Predicted effects of nanobody mutations on binding to a RelE/ParE family toxin

The target was a type II toxin-antitoxin system RelE/ParE family toxin from the Terrabacteria group.

Target sequence: MLPKQSSIRYTPAAVDDLDEIFSYISKDNVEQAEKMLDKLDEKIRNIADFPNIGSVLSEDDYNLIQRGYRFIVVSPYLVFYRITLEGIIIYRILHGRRDYLRDLFEMN

Starting nanobody, numbered sequentially like the target: QLQLVESGGGLVQAGGSMRLSCAASGTVYLRYMGWHRQAPGKQRELVAKIEKGKISYDDSVKGRFTISRDNTKNTVYLQMNSLKVEDTAVYYCAAEPIVEVDVDYWGQGTQVTVSS

Folding the sequences together gives this model.
């Protein structure tokens, strides 16, 4: 019997983020919007198989690490998720490649 | 909640054409949209689907039916050409939203009757 995949849930904010991403891209190219959401879906589903694959938000914030807060990069977006006892919660999907990553790692 | 509304069914002569529409209420990308049909006394069978940009058809309709999605992504069509009496069935739209894993939604169905 194969192990059961962790469940994946989206917060209302993450659903809104997906709708905004799709709407923004599809104004110019529906096929590109579909490809982006397919890529996001694929990478997010991979989190269910490998929950620790994402980066921690801050290595210096023990509470965030203990609460299971992580993110993955699906360029140009960051997918923020939390590992819980009940499964994976996707709580935001935000545009913010390089500048956001600098802020997260407190680069100065 | 996602709701699916089919339209476009009715009576058509063999050899004719018909276009079915399925409108999905909601703004979230649908991982899967497809058409199934159920003839009297038979099991519901897949006719055509779009899943992550890949289109698939049952062999019995390949070359005659075309599934497509409009630019709004929340409406899918089934263009049925060269219709046969064997195509007579209730046609159902089905969909799976990206954010509700393992949850399939179905429309109420639309009757397609092909007369000889």
């Amino acid at each position: 019997m194969l192990p059961k995949q962790s469940s994946i849930r989206y917060t209302p904010a993450a659903v809104d983020d997906l709708d905004e991403i799709f709407s923004y891209i599809s104004k110019d190219n529906v096929e590109q919007a579909e490809k982006m959401l397919d890529k996001l879906d694929e990478k997010i589903r991979n989190i269910a198989d490998f929950p620790n694959i994402g980066s921690v938000l801050s290595e210096d914030d023990y509470n965030l690490i203990q609460r299971g807060y992580r993110f993955i990069v699906v360029s140009p977006y960051l997918v923020f998720y939390r590992i819980t006892l009940e499964g994976i919660i996707i709580y935001r999907i935000l545009h913010g490649r390089r500048d956001y990553l600098r802020d997260l790692f407190e680069m100065n | 909640q996602l709701q699916l509304v089919e339209s476009g069914g009715g009576l058509v002569q063999a050899g004719g054409s018909m276009r079915l529409s399925c409108a999905a209420s909601g703004t979230v990308y649908l991982r899967y949209m497809g058409w199934h049909r159920q003839a009297p006394g038979k099991q519901r069978e897949l006719v055509a689907k779009i899943e992550k940009g890949k289109i698939s058809y049952d062999d019995s309709v390949k070359g005659r039916f075309t599934i497509s999605r409009d630019n709004t992504k929340n409406t899918v069509y089934l263009q049925m050409n060269s219709l046969k009496v064997e195509d007579t069935a209730v046609y159902y739209c089905a969909a799976e939203p990206i954010v509700e894993v393992d949850v399939d939604y179905w429309g109420q169905g639309t009757q397609v009757t092909v007369s000889s």

All structures and binding effects described here were inferred by computation rather than observed.

The first mutant carried R31K in CDR1 of the starting binder, which served as the template and had no reliable pose from which to read contacts. The binder with R31K was predicted to underperform the template. Its pose was also uncertain, leaving the loss unexplained.

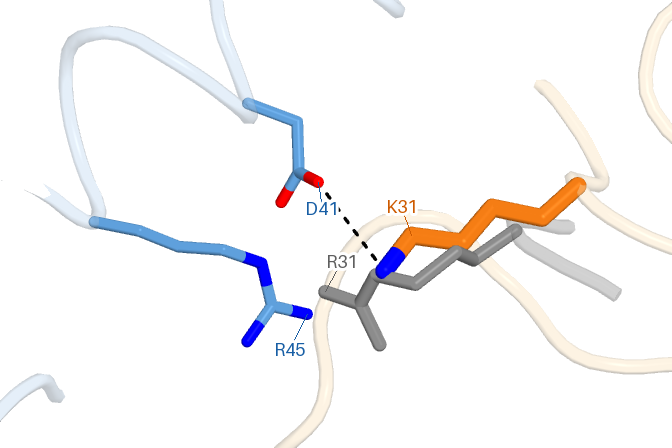
R31K is shown with target D41 and R45, with the old side chain gray, the new one orange and target residues blue. Dashes in these pictures mark polar contacts in a single prediction; the text follows the consensus of the predictions, so the two can differ.

I98V shortened a CDR3 side chain whose contacts were likewise unknown. When assessed, this mutant fell short of the template in predicted binding. It could not be placed with confidence either.

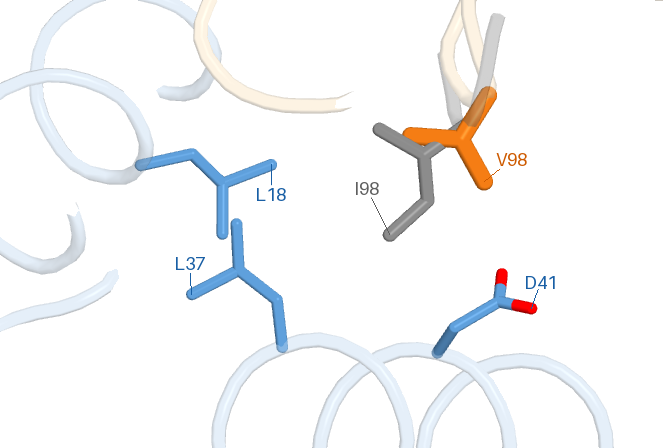
I98V is shown with target L18, L37 and D41.

The binder was next changed by K52D, a charge reversal at a CDR2 residue with no established partners. What followed for modelled binding was impairment. No dependable pose emerged to suggest why.

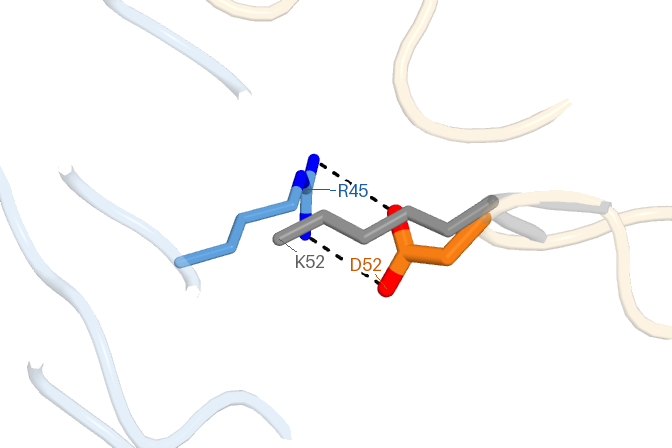
K52D is shown with target R45, with the old binder laid onto the new pose.

K52G removed the same lysine side chain altogether. According to the model, this likely enhanced binding, and the mutant became the template. The binder now had a credible pose in which G52 grazed target D38, suggesting that the loop needed either space or the backbone freedom of glycine.

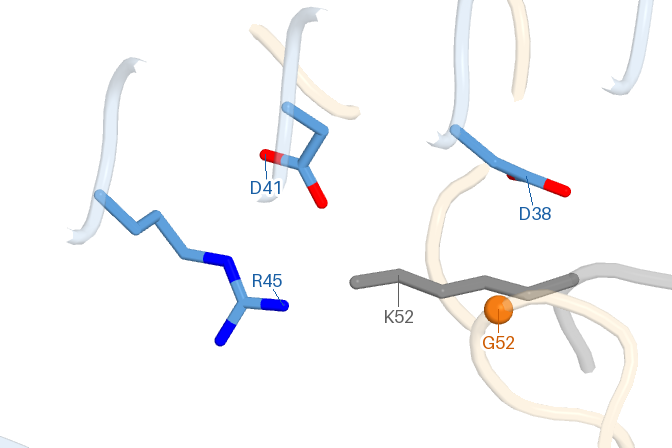
K52G is shown with target D38, D41 and R45.

G53Y replaced the neighbouring glycine, which also brushed target D38. This variant was predicted to be a far worse binder than the template. The pose became uncertain again, perhaps because an aromatic ring could not fit so near the target helix.

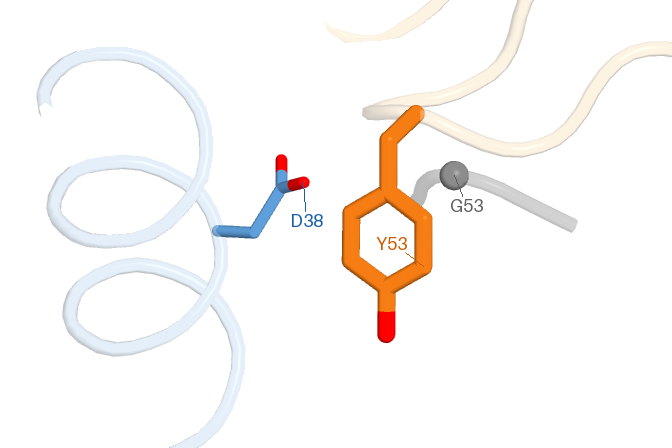
G53Y is shown with target D38.

D104L altered a CDR3 aspartate that made no lasting contact with the target. It gave a large gain in computed affinity and was carried forward. L104 had no lasting contact either, but elsewhere binder Y29 gained a hydrogen bond to the backbone of target E34, the binder's G53 backbone gained one to target D38, and framework R69 formed a salt bridge with target E34. The effect was presumably indirect, perhaps through a change in how CDR3 folded.

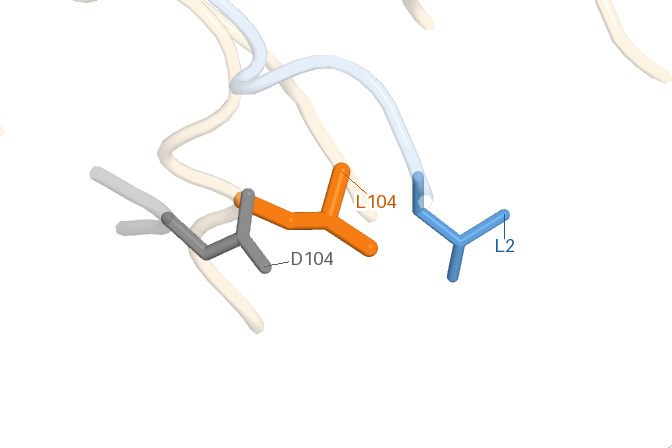
D104L is shown with target L2.

R31K was then made in this template, where the arginine lay against target D41 and R45, forming a salt bridge with the former despite the nearby positive charge of the latter. The binder with R31K was predicted to underperform the template by a wide margin. It had no reliable pose. Since lysine retained the charge, the reach or flat guanidinium group of arginine probably mattered.

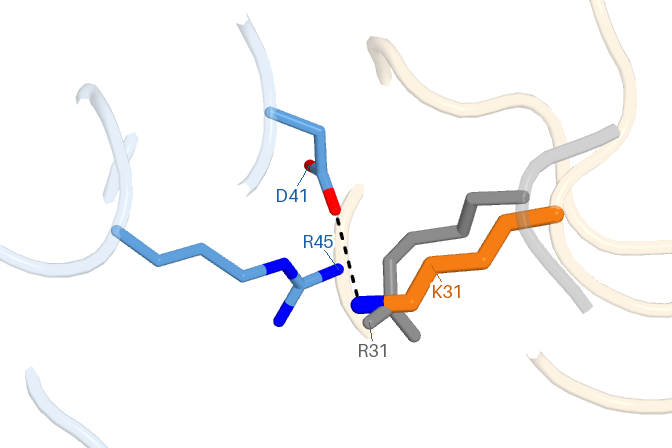
R31K is shown with target D41 and R45.

V101W enlarged a CDR3 valine that rested on target I8 and R45. On assessment, predicted binding fell far below that of the template. The tryptophan kept both contacts and added target S7 and A48, but binder D102 lost its salt bridge with target R45. The extra packing apparently did not repay that disruption.

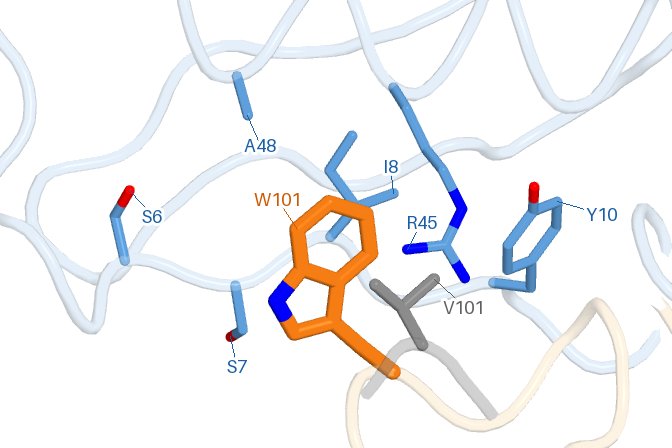
V101W is shown with target S6, S7, I8, Y10, R45 and A48.

Y29V changed a CDR1 tyrosine that packed against target F22, E34, L37 and D38 and formed hydrogen bonds to D38 and the E34 backbone. Severe impairment of modelled binding followed. The mutant could not be placed reliably, plausibly because valine could neither span this helical surface nor supply a hydroxyl group.

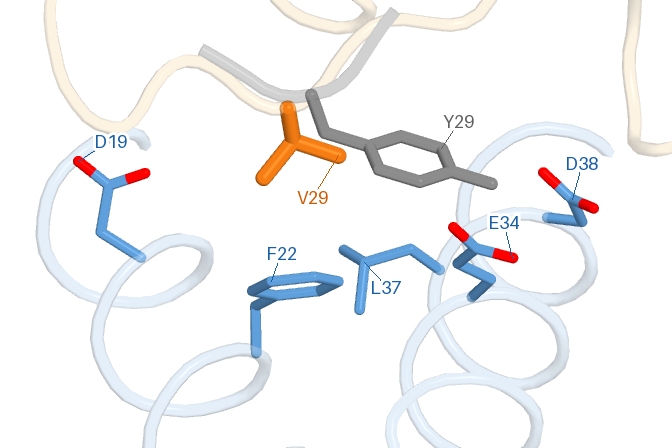
Y29V is shown with target D19, F22, E34, L37 and D38.

V99T introduced a hydroxyl at a CDR3 position that sat against target Y10 and V15. From what the model indicated, it likely had little effect on binding, and the template was retained. Threonine kept both contacts, probably because it resembles valine in shape, while binder T72 picked up a contact with target V30.

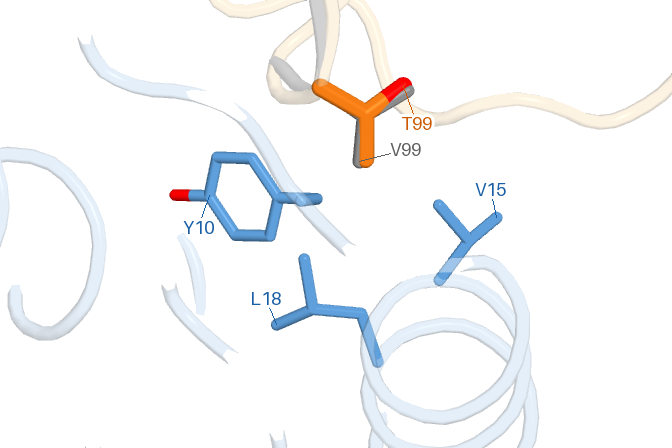
V99T is shown with target Y10, V15 and L18.

V99W put a large ring in place of the same valine beside target Y10 and V15. This variant was expected to bind far more poorly than the template. Tryptophan touched the same residues, so contacts alone did not explain the loss, although the tolerance of threonine suggested a limit on size.

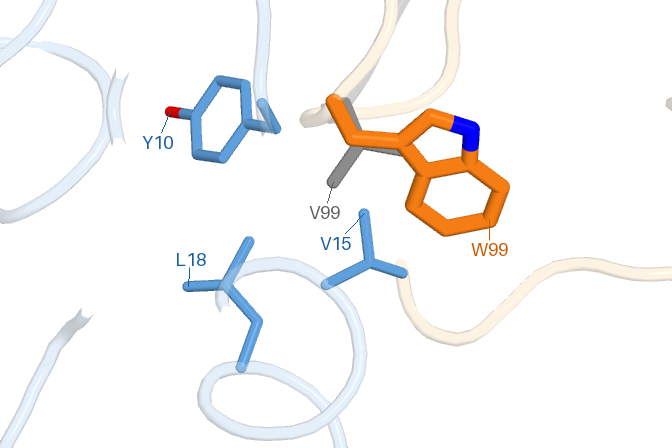
V99W is shown with target Y10, V15 and L18.

I98Y replaced the CDR3 isoleucine nestled against target L18, L37 and D41. The result was a large loss in computed affinity. No trustworthy pose remained, and the bulk or polarity of tyrosine may have suited this partly hydrophobic site poorly.

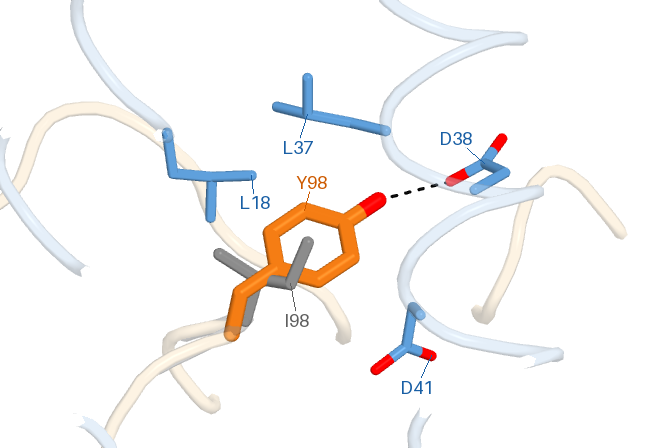
I98Y is shown with target L18, L37, D38 and D41.

I98F presented the same three target residues with a ring lacking the hydroxyl. The binder with I98F was predicted to trail far behind the template. Its pose was also unresolved, pointing to shape more than polarity. With the earlier loss from the smaller valine, this suggested a site closely fitted to isoleucine.

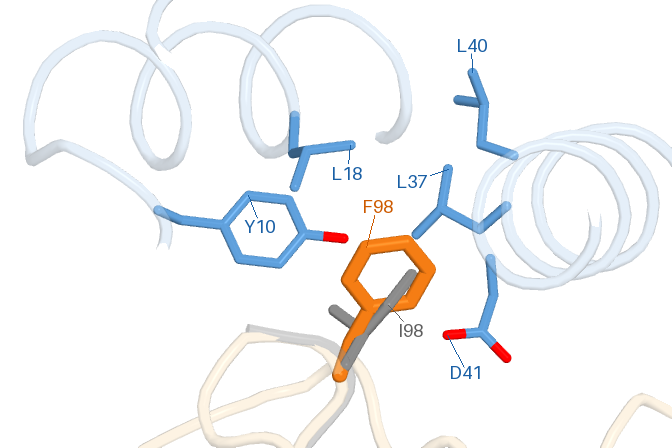
I98F is shown with target Y10, L18, L37, L40 and D41.

G52K restored the starting lysine where glycine lightly touched target D38. When assessed, the mutant greatly underperformed the template in predicted binding. Lysine made the same marginal contact, so the cost may have lain in loop conformation, in keeping with the earlier result for K52G.

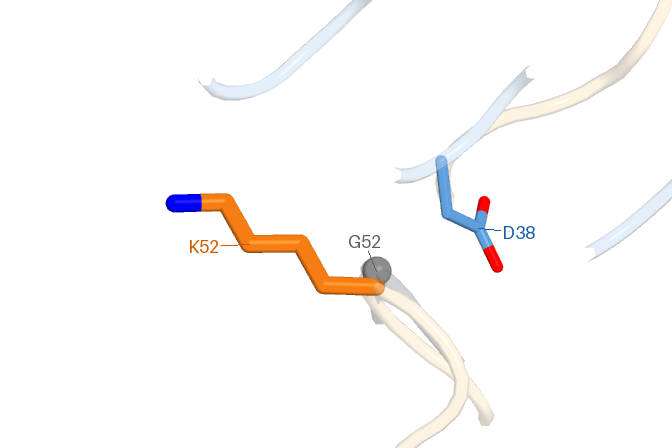
G52K is shown with target D38.

The binder was changed by L104F at the CDR3 leucine that had no persistent target contact. What followed for modelled binding was enhancement, and this mutant became the template. Phenylalanine had no persistent contact either, so the interface offered no explanation; better packing within the nanobody was one possibility.

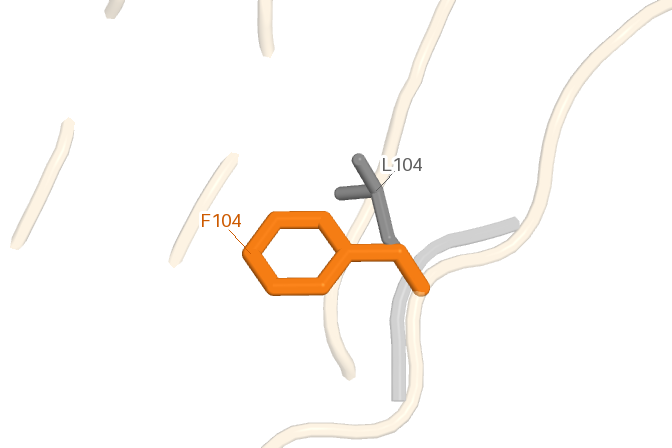
L104F is shown with no target residue close enough to be drawn.

G52N placed a small polar side chain where glycine skimmed target D38. According to the model, it likely diminished binding, and it was not kept. Asparagine packed against target D38 and formed a hydrogen bond to target D41, but these additions apparently did not make up for the loss of glycine's compactness or flexibility.

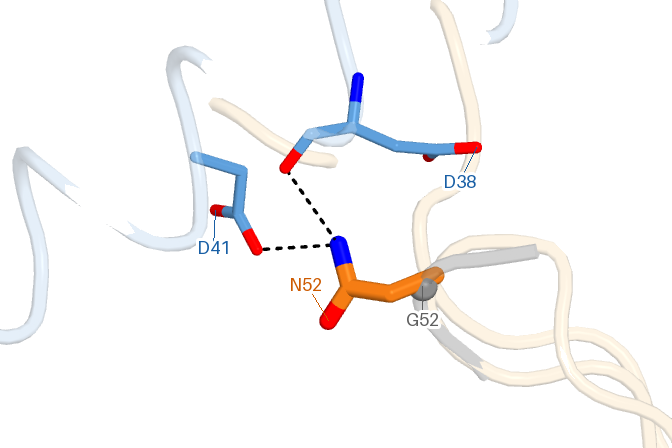
G52N is shown with target D38 and D41.

The highest-ranked design in the series differed from the start by K52G and D104F, the latter reached through leucine. It was predicted to bind far better than the starting nanobody, with a confidently modelled interface.

Final sequence: QLQLVESGGGLVQAGGSMRLSCAASGTVYLRYMGWHRQAPGKQRELVAKIEGGKISYDDSVKGRFTISRDNTKNTVYLQMNSLKVEDTAVYYCAAEPIVEVDVFYWGQGTQVTVSS

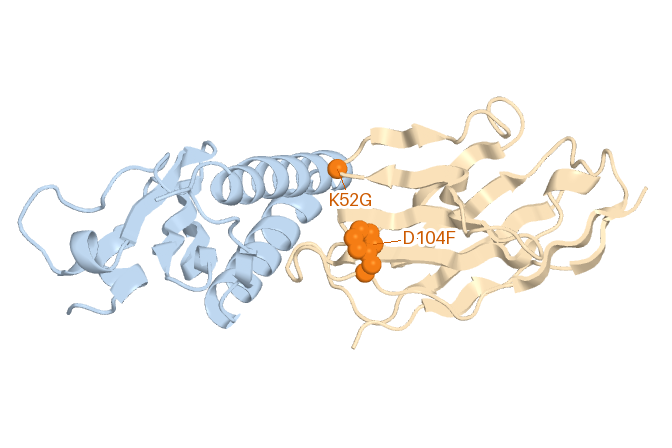
The final complex is shown with the target pale blue, the binder pale orange and the side chains that differ from the start as orange spheres.

Overall, the predictions favored a binder that combined closely fitted packing with polar bonds to the target's helical E34, D38, D41 and R45. In CDR1 they favored tyrosine at 29, covering target F22 and L37 while bonding to E34 and D38, and arginine rather than lysine at 31, paired with target D41. In CDR3 they favored modest branched side chains: isoleucine at 98 against target L37 and D41, valine or threonine at 99 against target Y10 and V15, and valine at 101 against target I8 and R45. The final model also linked binder E96 and D102 to target R45 and binder R69 to target E34 and D38 by salt bridges, with a hydrogen bond from binder N71 to target E34, although none of these binder positions was varied.

Beside target D38, the predictions favored glycine at binder positions 52 and 53. At binder position 104 they favored a hydrophobic residue, phenylalanine above leucine, even without direct contact. They weighed against trimming binder Y29 or I98 to valine, adding a side chain at 52, and introducing aromatic bulk at 53, 98, 99 or 101, including where the larger residue touched more of the target.